The target was UPF0212 protein Mlab_0931 from Methanocorpusculum labreanum.

Target sequence (residues named without a prefix): MSDYRVTLEAGWTVKDVESVQDAIGIAVSEAGKRLHPSAKFVDVDVMNMPCPYCGKEINTALVIARTGLVGLLLSMKVFKAENPEHAVHIAKSVIGRALRDVSLSTYSVELIEGDEIAE

Starting antibody Fv (heavy chain H: and light chain L:, each numbered sequentially): VH: EVQLVQSGAEVKKPGESLKISCKGSGYTFTLRWIGWVRQMPGKGLEWMGIIFPYGSDTRYSPSFQGQVTISADKSITTAYLQWSSLKASDTAMYYCARLGYDDGGEGYALWGQGTLVTVSS VL: DIVMTQTPLSSPVTLGQPASISCRSSQSLLLNDVFRTLSWLQQRPGQPPRLLIYEASRRASGVPDRFSGSGAGTDFTLKISRVEAEDVGVYYCMQLAQDPETFGGGTKVEIK

A model of the two together, with the target as the first chain:
């Protein structure tokens, strides 16, 4: 059994917004509220993509007709999983239970190297 | 470097107001929970409350609800603890601490140095 | 509120000998069937608290391997395999399972 860091990507829809910055703010705030108290153990970050004109990283977010779509990254540690697929299943169960109406897919699964178990 | 730096020691009289600060640096301030902990002289630790600075989601211990205000100013990456009217029983050391420190662990892995508040006549 | 009960209140220990600290919670600290929401903190004299153990048994970064944590549910233990002079201080368990977050009363470790 091994420890994994699982990161899921979420497409967050926000209604009645005027700007990308407002859409991001609402998405992050709502995610944190829904995840609580597990929010203390699930990191919420805004997904980035390269700007098509300059190549610099920008937030993966847009607003069309006052509807916002924001890409979020949701990360948690999964301890003592049998394999990476089991770790993903656990993370999707925990996060998906809190975020039932949000589409989630796997962004990354990283093996946590080294034994930090203090038994 | 990732750190929390608190404002300096305060000496106050009963009835005065006070706002102490906790400045976070070296990380994305708005996306991590900041908690406040009281330690009265010679006593143990008491959780006062916690804030998620993005959107100012704030939660209080029932023992401190209505007694203090926890807030944050994300433009200067600073969390605050404030009293509108101090009491002598507010004399204590106050710590801020951050949840979700990267590979250092889960829970409160990062602590400020503390702010000593003395309230006396 | 979850009540956290630590024993002993004081643990005088001969240098180089083991120390063991117990923490009992009034209800299970397993959150969402996956998170063991028990931490151990060390507070050296005149210093802020320092995280030693998270997730009941995981050592925080930079913490020596002489510190170990065990337990599940409501009963938890912190062990120091060989106490050193720098280990003098007060040790607290705390729970993050529900608000308000709560601490044990503390255990003072000192060299006798």
């Amino acid at each position: 059994m091994s420890d994994y860091r699982v990161t899921l990507e979420a497409g967050w829809t926000v209604k009645d917004v005027e700007s990308v910055q407002d859409a991001i703010g609402i998405a992050v705030s709502e995610a944190g509220k829904r995840l609580h108290p597990s929010a203390k153990f699930v990191d919420v970050d805004v997904m980035n993509m390269p700007c098509p004109y300059c190549g610099k990283e920008i937030n993966t977010a847009l607003v069309i007709a006052r509807t916002g779509l924001v890409g979020l990254l949701l990360s948690m540690k999964v301890f003592k999983a049998e394999n990476p697929e089991h770790a993903v299943h656990i993370a999707k169960s925990v996060i998906g239970r809190a975020l039932r109406d949000v589409s989630l897919s796997t962004y990354s699964v990283e093996l946590i190297e080294g034994d930090e178990i203090a038994e | 470097e990732v750190q929390l730096v608190q404002s300096g020691a305060e000496v106050k009289k009963p009835g005065e107001s006070l706002k102490i600060s906790c400045k976070g640096s070296g990380y994305t301030f708005t996306l991590r929970w900041i908690g406040w902990v009281r330690q009265m002289p010679g006593k143990g630790l008491e959780w006062m409350g916690i804030i998620f600075p993005y959107g100012s989601d704030t939660r209080y211990s029932p023992s401190f609800q209505g007694q203090v205000t926890i807030s944050a100013d994300k433009s200067i990456t600073t969390a605050y603890l404030q009293w509108s009217s101090l009491k002598a029983s507010d004399t204590a050391m106050y710590y801020c601490a951050r949840l979700g420190y990267d590979d250092g662990g889960e829970g409160y892995a990062l602590w400020g140095q503390g702010t000593l508040v003395t309230v006396s006549s | 509120d979850i009540v956290m009960t630590q024993t002993p209140l004081s643990s005088p220990v001969t240098l180089g000998q083991p120390a063991s600290i117990s923490c009992r919670s009034s209800q299970s600290l397993l959150l969402n069937d996956v998170f063991r929401t028990l931490s151990w903190l060390q507070q050296r004299p005149g210093q802020p608290p320092r995280l030693l153990i998270y997730e009941a048994s995981r050592r925080a970064s930079g913490v020596p391997d002489r510190f170990s944590g065990s337990g599940a549910g409501t009963d938890f233990t912190l062990k120091i395999s060989r106490v050193e002079a720098e280990d003098v201080g007060v040790y607290y368990c705390m729970q993050l399972a529900q608000d308000p977050e709560t601490f044990g009363g503390g255990t003072k470790v000192e060299i006798k």

All structures and outcomes here were predicted by computer, and binding was never measured.

## Variant 1: H:F52I, L:F35I and L:R59Y

In CDR-H2, H:F52 rested against target V28. In CDR-L1, L:F35 contacted F41, M76 and V94, while L:R59 in CDR-L2 only grazed E116 and I117.

Together, the replacements were predicted to strengthen binding, and this variant became the running best. H:I52 kept little contact with V28, L:I35 retained only F41, and L:Y59 lay against D115 and I117. The backbones of H:Y101 and H:D102 gained hydrogen bonds to D43. Smaller side chains may have let the loops settle differently, although this variant could not apportion the credit.

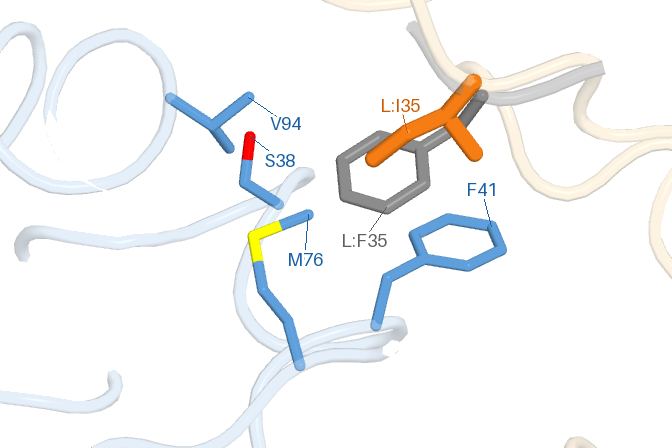
L:F35I beside S38, F41, M76 and V94, with the old side chain gray, the new one orange and target residues blue. Throughout, dashed lines are the polar contacts of just the one model drawn; some don't hold up in repeat predictions, and the text doesn't count them.

## Variant 2: L:I35L and L:Y59L

Leucine replaced both L:I35, which touched F41, and L:Y59, which touched D115 and I117. Predicted binding was probably weaker, so neither replacement was kept. L:L35 still reached F41, but L:L59 had no stable partner, and the CDR-H3 backbone bonds to D43 disappeared. That distant loss may have mattered more than the local changes.

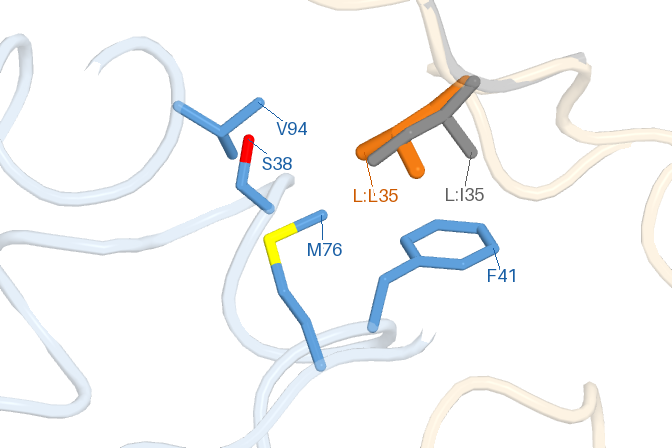
L:I35L with target S38, F41, M76 and V94.

## Variant 3: H:Y54T and H:Y101N

H:Y54 in CDR-H2 hydrogen-bonded to Q21 and covered I24, G25 and V28 on a target helix. H:Y101 in CDR-H3 touched F41 and bonded to D43 through its backbone.

Shortening both was predicted to weaken binding greatly, and the running best stood. No reliable pose emerged, so new contacts could not be read, nor either replacement singled out.

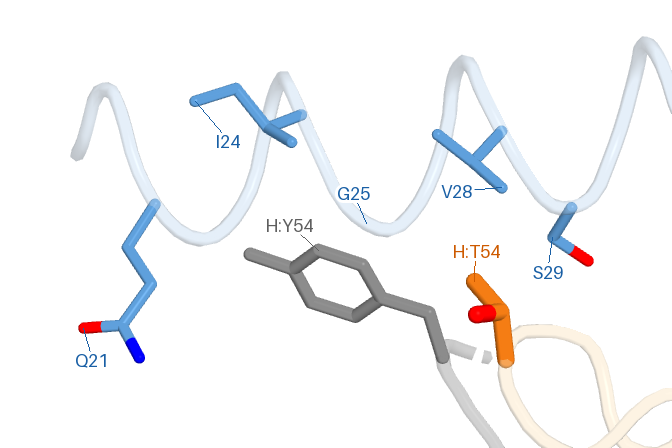
H:Y54T with target Q21, I24, G25, V28 and S29.

## Variant 4: L:R36H and L:A97L

L:R36 in CDR-L1 formed a salt bridge with E119, and L:A97 in CDR-L3 brushed P37. The replacements left predicted binding about the same and were not adopted. Histidine lost the bridge, and leucine still hardly reached P37. Either the bridge contributed little, or new heavy-chain contacts with V28, K40 and V46 compensated.

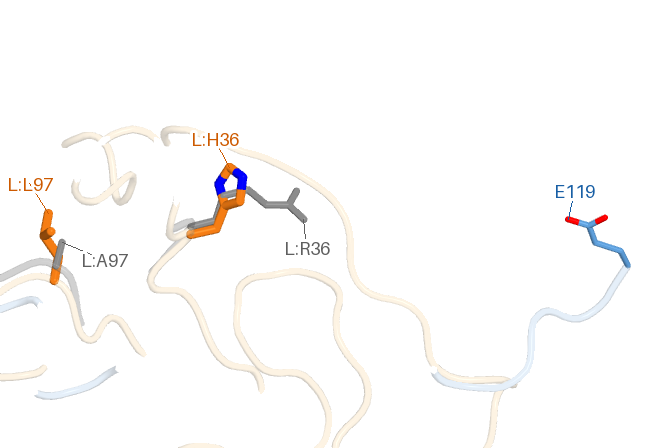
L:R36H and L:A97L with target E119.

## Variant 5: L:I35F

This replacement restored the original phenylalanine where isoleucine touched only F41. It probably weakened predicted binding, so isoleucine stayed. The ring regained M76 and V94, but H:D102 lost its backbone bond to D43, and H:L31 left D45. Extra bulk here may have cost a better fit elsewhere.

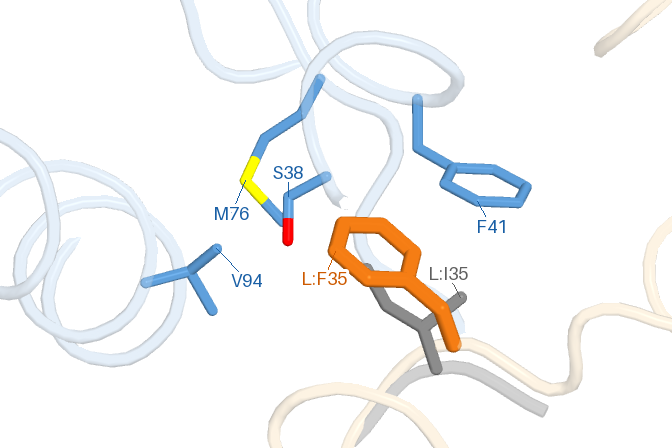
L:I35F with target S38, F41, M76 and V94.

## Variant 6: L:D33Q

L:D33 in CDR-L1 made a salt bridge with R97. Neutral glutamine was predicted to leave binding essentially unchanged, and aspartate was retained. The new side chain only skimmed R97, suggesting that the bridge was worth little, as often happens when water competes for the charges.

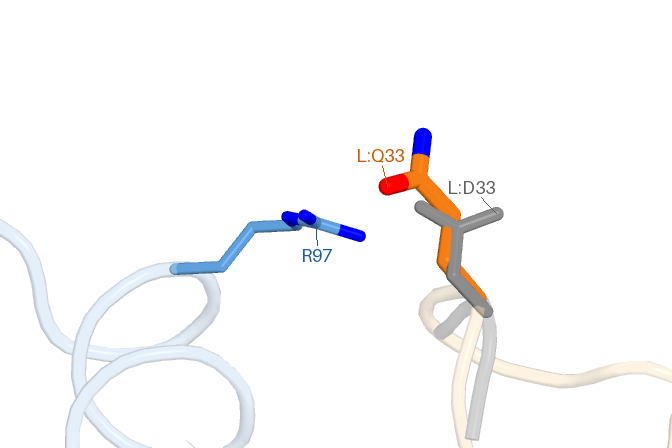
L:D33Q with target R97.

## Variant 7: L:R58Y

L:R58 in CDR-L2 formed salt bridges with D3 and E116 and leaned on F79. Tyrosine made no clear difference to predicted binding and was set aside. It hydrogen-bonded to D3 and contacted K77, I112 and I117, while the CDR-H3 backbone bonds to D43 were lost. Gains and losses plausibly cancelled.

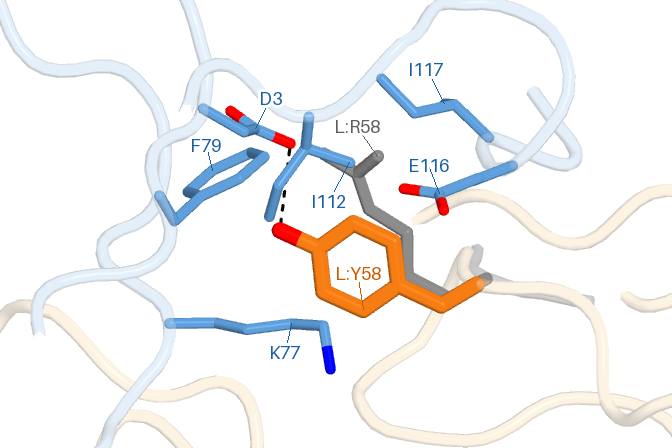
L:R58Y with target D3, K77, F79, I112, E116 and I117, the old binder superimposed on the new pose.

## Variant 8: L:N32S, L:I35F and L:Y59R

L:N32 in CDR-L1 hydrogen-bonded to S38 and touched V94. L:I35 met F41, and L:Y59 met D115 and I117.

The combination was predicted to weaken binding and was dropped. Serine kept the S38 bond and added a backbone bond to R97, phenylalanine reached M76, and arginine paired with D115. However, the pose shifted, taking H:Y101 from F41 and D43 toward the target's C-terminal tail, which may have outweighed the local gains.

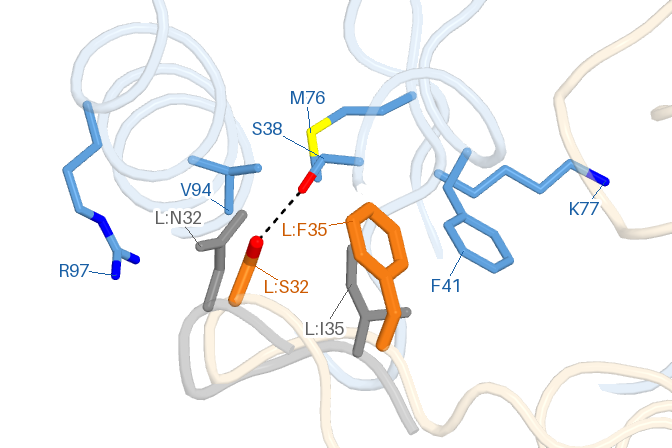
L:I35F and L:N32S with target S38, F41, M76, K77, V94 and R97.

## Variant 9: L:R58Y and L:Y59R

These neighbours exchanged side chains: L:R58 had contacted D3, F79 and E116, and L:Y59 had contacted D115 and I117. Predicted binding held level, leaving the running best in place. L:Y58 hydrogen-bonded to D3, and L:R59 to the backbones of D115 and E116. H:Y101 again lost F41 and D43, perhaps offsetting those bonds.

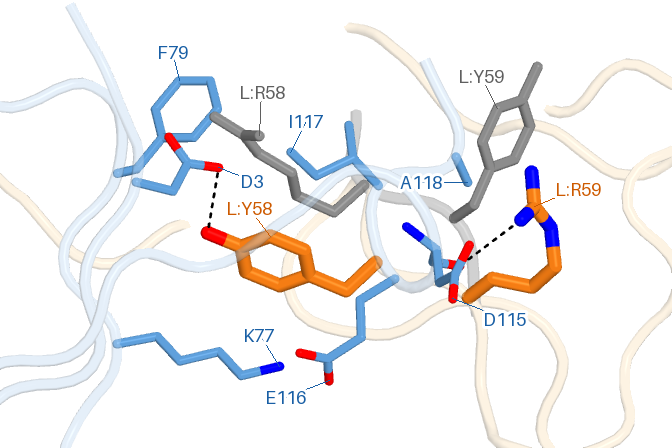
L:R58Y and L:Y59R with target D3, K77, F79, D115, E116, I117 and A118.

## Variant 10: L:Y54I and L:L96Y

The framework residue L:Y54 hydrogen-bonded to K77 and touched F79, while L:L96 in CDR-L3 sat against K40 and F41. A large predicted weakening ruled this pair out. Isoleucine kept F79 but had no hydroxyl for K77, and L:Y96 kept both partners. Heavy-chain contacts rearranged around H36 and K40, hinting that the larger residue at L:96 crowded the interface, though its effect was not isolated.

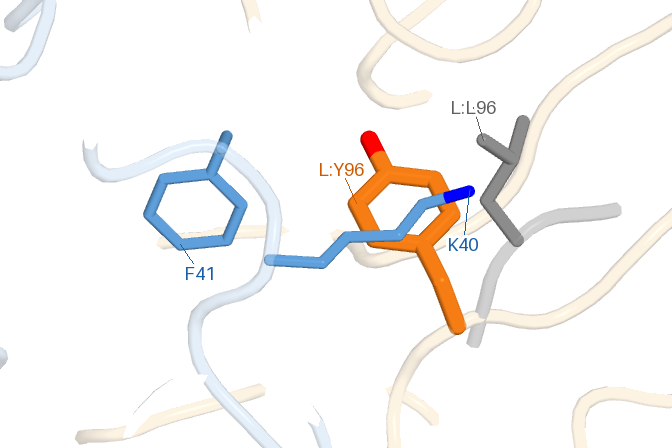
L:L96Y with target K40 and F41.

## Variant 11: L:R58Y and L:L96G

L:R58 contacted D3, F79 and E116, and L:L96 contacted K40 and F41. With both replaced, binding was predicted to be much the same, and neither change was carried forward. Tyrosine repeated its contacts from variant 7, while glycine scarcely reached K40 or F41. In this combination, the leucine side chain seemed dispensable.

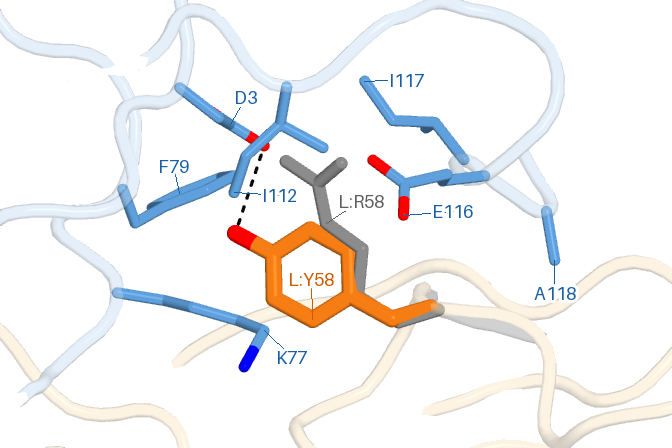
L:R58Y with target D3, K77, F79, I112, E116, I117 and A118, the old binder overlaid on the new pose.

## Variant 12: H:Y101R and L:N32D

H:Y101 engaged F41 and D43, and L:N32 engaged S38 and V94. Placing charges at both positions probably weakened predicted binding, so the running best remained. Arginine formed salt bridges with D43 and D45, and aspartate added one with R97. Yet the H:Y101 contact with F41 and the backbone bonds to D43 vanished. Complementary charges, which are costly to strip of water, may have been poor substitutes.

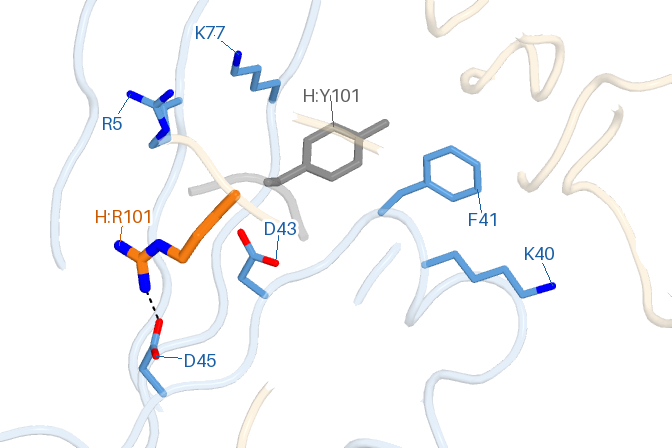
H:Y101R with target R5, K40, F41, D43, D45 and K77.

## Variant 13: L:Y59R

L:Y59, lying against D115 and I117, reverted to the starting arginine. This was predicted to strengthen binding and gave a new running best. Arginine made only a glancing contact with E116, so the contacts did not explain the gain, although a positive charge might suit the acidic tail. The result suggested that variant 1 had advanced despite its tyrosine.

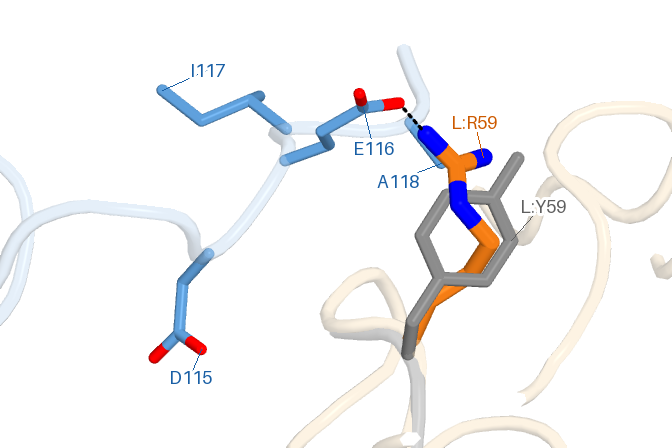
L:Y59R with target D115, E116, I117 and A118.

## Variant 14: L:Y54L

Leucine replaced the framework tyrosine that bonded to K77 and touched F79. Predicted binding hardly moved, and tyrosine was kept. Leucine made no lasting target contact, while H:R59 gained a hydrogen bond to H36, and H:Y101 one to the K40 backbone. This tolerance pointed tentatively to L:L96Y as the main problem in variant 10.

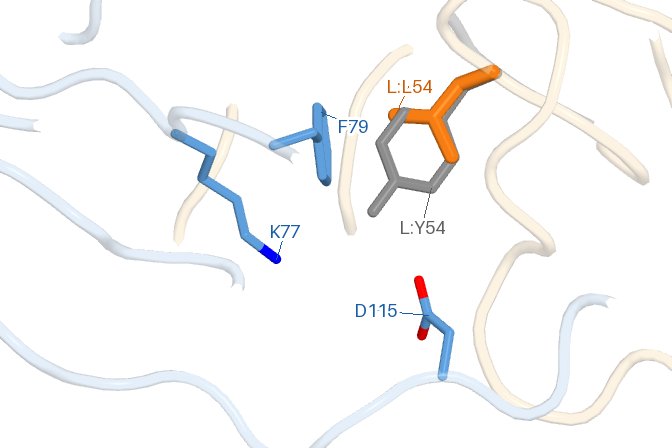
L:Y54L with target K77, F79 and D115.

## Variant 15: H:G55S

H:G55 in CDR-H2 lay just within reach of G25 and S29. Serine was predicted to weaken binding and was rejected. It pressed against S29, while H:R32 lost its hydrogen bond to the V44 backbone. Glycine may have allowed a close approach or loop shape that even a small side chain disturbed.

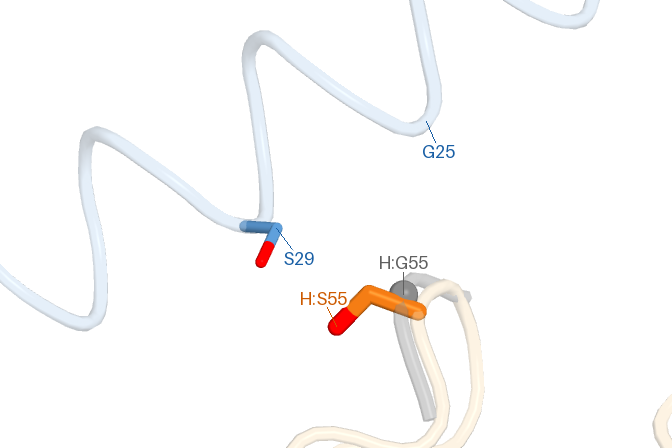
H:G55S with target G25 and S29.

## Variant 16: H:Y54E and L:R58H

H:Y54 bonded to Q21 and touched I24 and G25, while L:R58 paired with D3 and touched F79. A slight predicted strengthening made this variant the running best.

Glutamate lay along I24, G25 and V28 and hydrogen-bonded to the G25 backbone. Histidine kept F79 without the salt bridge. Elsewhere, H:L31 gained V46 and L:V34 gained V94. A somewhat closer fit may have helped, but neither replacement was tested alone.

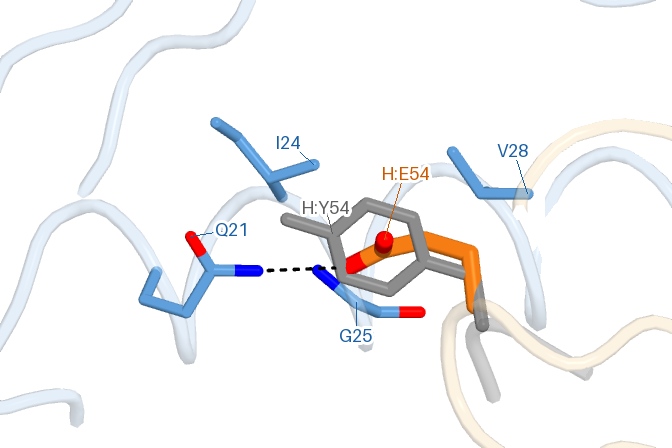
H:Y54E with target Q21, I24, G25 and V28.

## Variant 17: L:I35F, L:H58Y and L:E101D

L:I35 touched F41, L:H58 touched F79, and L:E101 in CDR-L3 lay alongside K40 in a salt bridge. The replacements were predicted to weaken binding and were discarded.

Phenylalanine added M76 and V94, tyrosine added D115 and I117, and the shorter aspartate kept only the bridge. H:Y101 lost F41 and its backbone bond to D43, again suggesting that light-chain bulk came at the expense of CDR-H3.

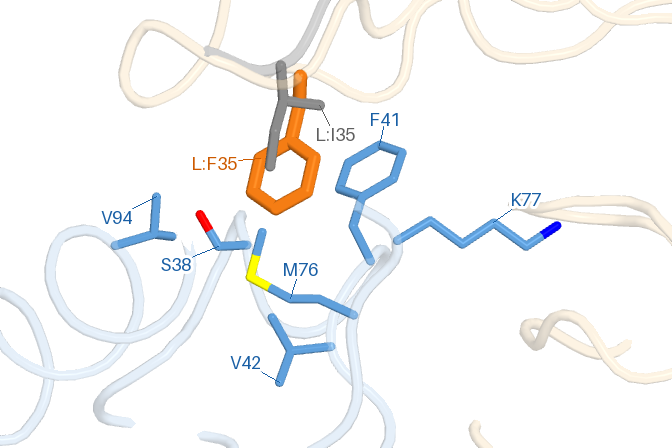
L:I35F with target S38, F41, V42, M76, K77 and V94.

## Variant 18: H:Y101W and L:L31F

H:Y101 touched F41, bonded through its backbone to R5 and D43, and hydrogen-bonded to the K40 backbone. L:L31 in CDR-L1 contacted P37, S38 and F41.

Enlarging both sharply weakened predicted binding, so the running best stood. Phenylalanine kept the same partners, whereas tryptophan lay against R5, D43 and K77, without F41 or the tyrosine's hydrogen bonds. The space around F41 may have been too tight for the larger pair.

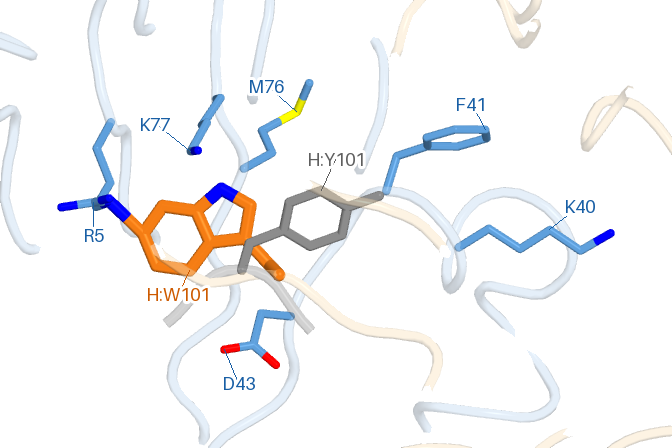
H:Y101W with target R5, K40, F41, D43, M76 and K77.

## The final design and the target's preferences

Variant 16 was the best overall, carrying H:F52I, H:Y54E, L:F35I and L:R58H. It was predicted to bind far more strongly than the start, with a confidently modelled interface.

Final sequence: VH: EVQLVQSGAEVKKPGESLKISCKGSGYTFTLRWIGWVRQMPGKGLEWMGIIIPEGSDTRYSPSFQGQVTISADKSITTAYLQWSSLKASDTAMYYCARLGYDDGGEGYALWGQGTLVTVSS VL: DIVMTQTPLSSPVTLGQPASISCRSSQSLLLNDVIRTLSWLQQRPGQPPRLLIYEASHRASGVPDRFSGSGAGTDFTLKISRVEAEDVGVYYCMQLAQDPETFGGGTKVEIK

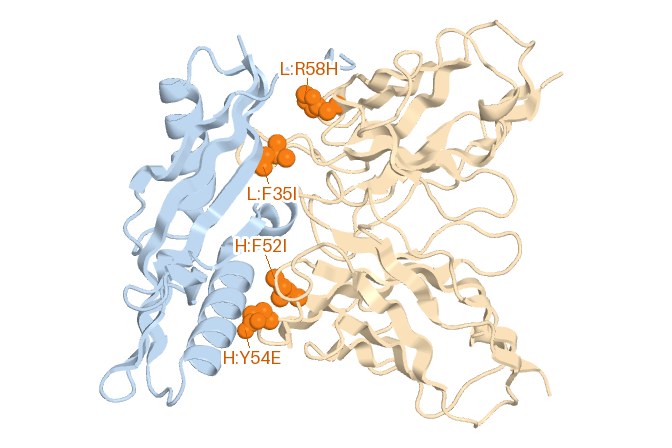
The final complex, with the target pale blue, the binder pale orange and side chains differing from the start as orange spheres.

The predictions favored moderately sized aliphatic side chains around target F41: isoleucine at L:35 and leucine at L:31 and L:96, though glycine was tolerated at L:96 in one combination. They also favored tyrosine at H:101, with its ring on F41 and the CDR-H3 backbone bonded to D43. Acidic L:D99 and L:E101 held K40, and H:R32 engaged the D43 to D45 strand, although the need for these charges was untested.

Along the helix bearing G25, the preferred design kept glycine at H:55 beside isoleucine at H:52 and glutamate at H:54. Near F79 and the acidic tail, L:58 accepted several side chains, while arginine was favored over tyrosine at L:59. The salt bridges to R97 and E119 appeared dispensable.

The predictions argued against larger rings around F41, serine at H:55 and combinations that replaced H:Y101. Added contacts or salt bridges brought no predicted gain when they came with the loss of the backbone bonds to D43.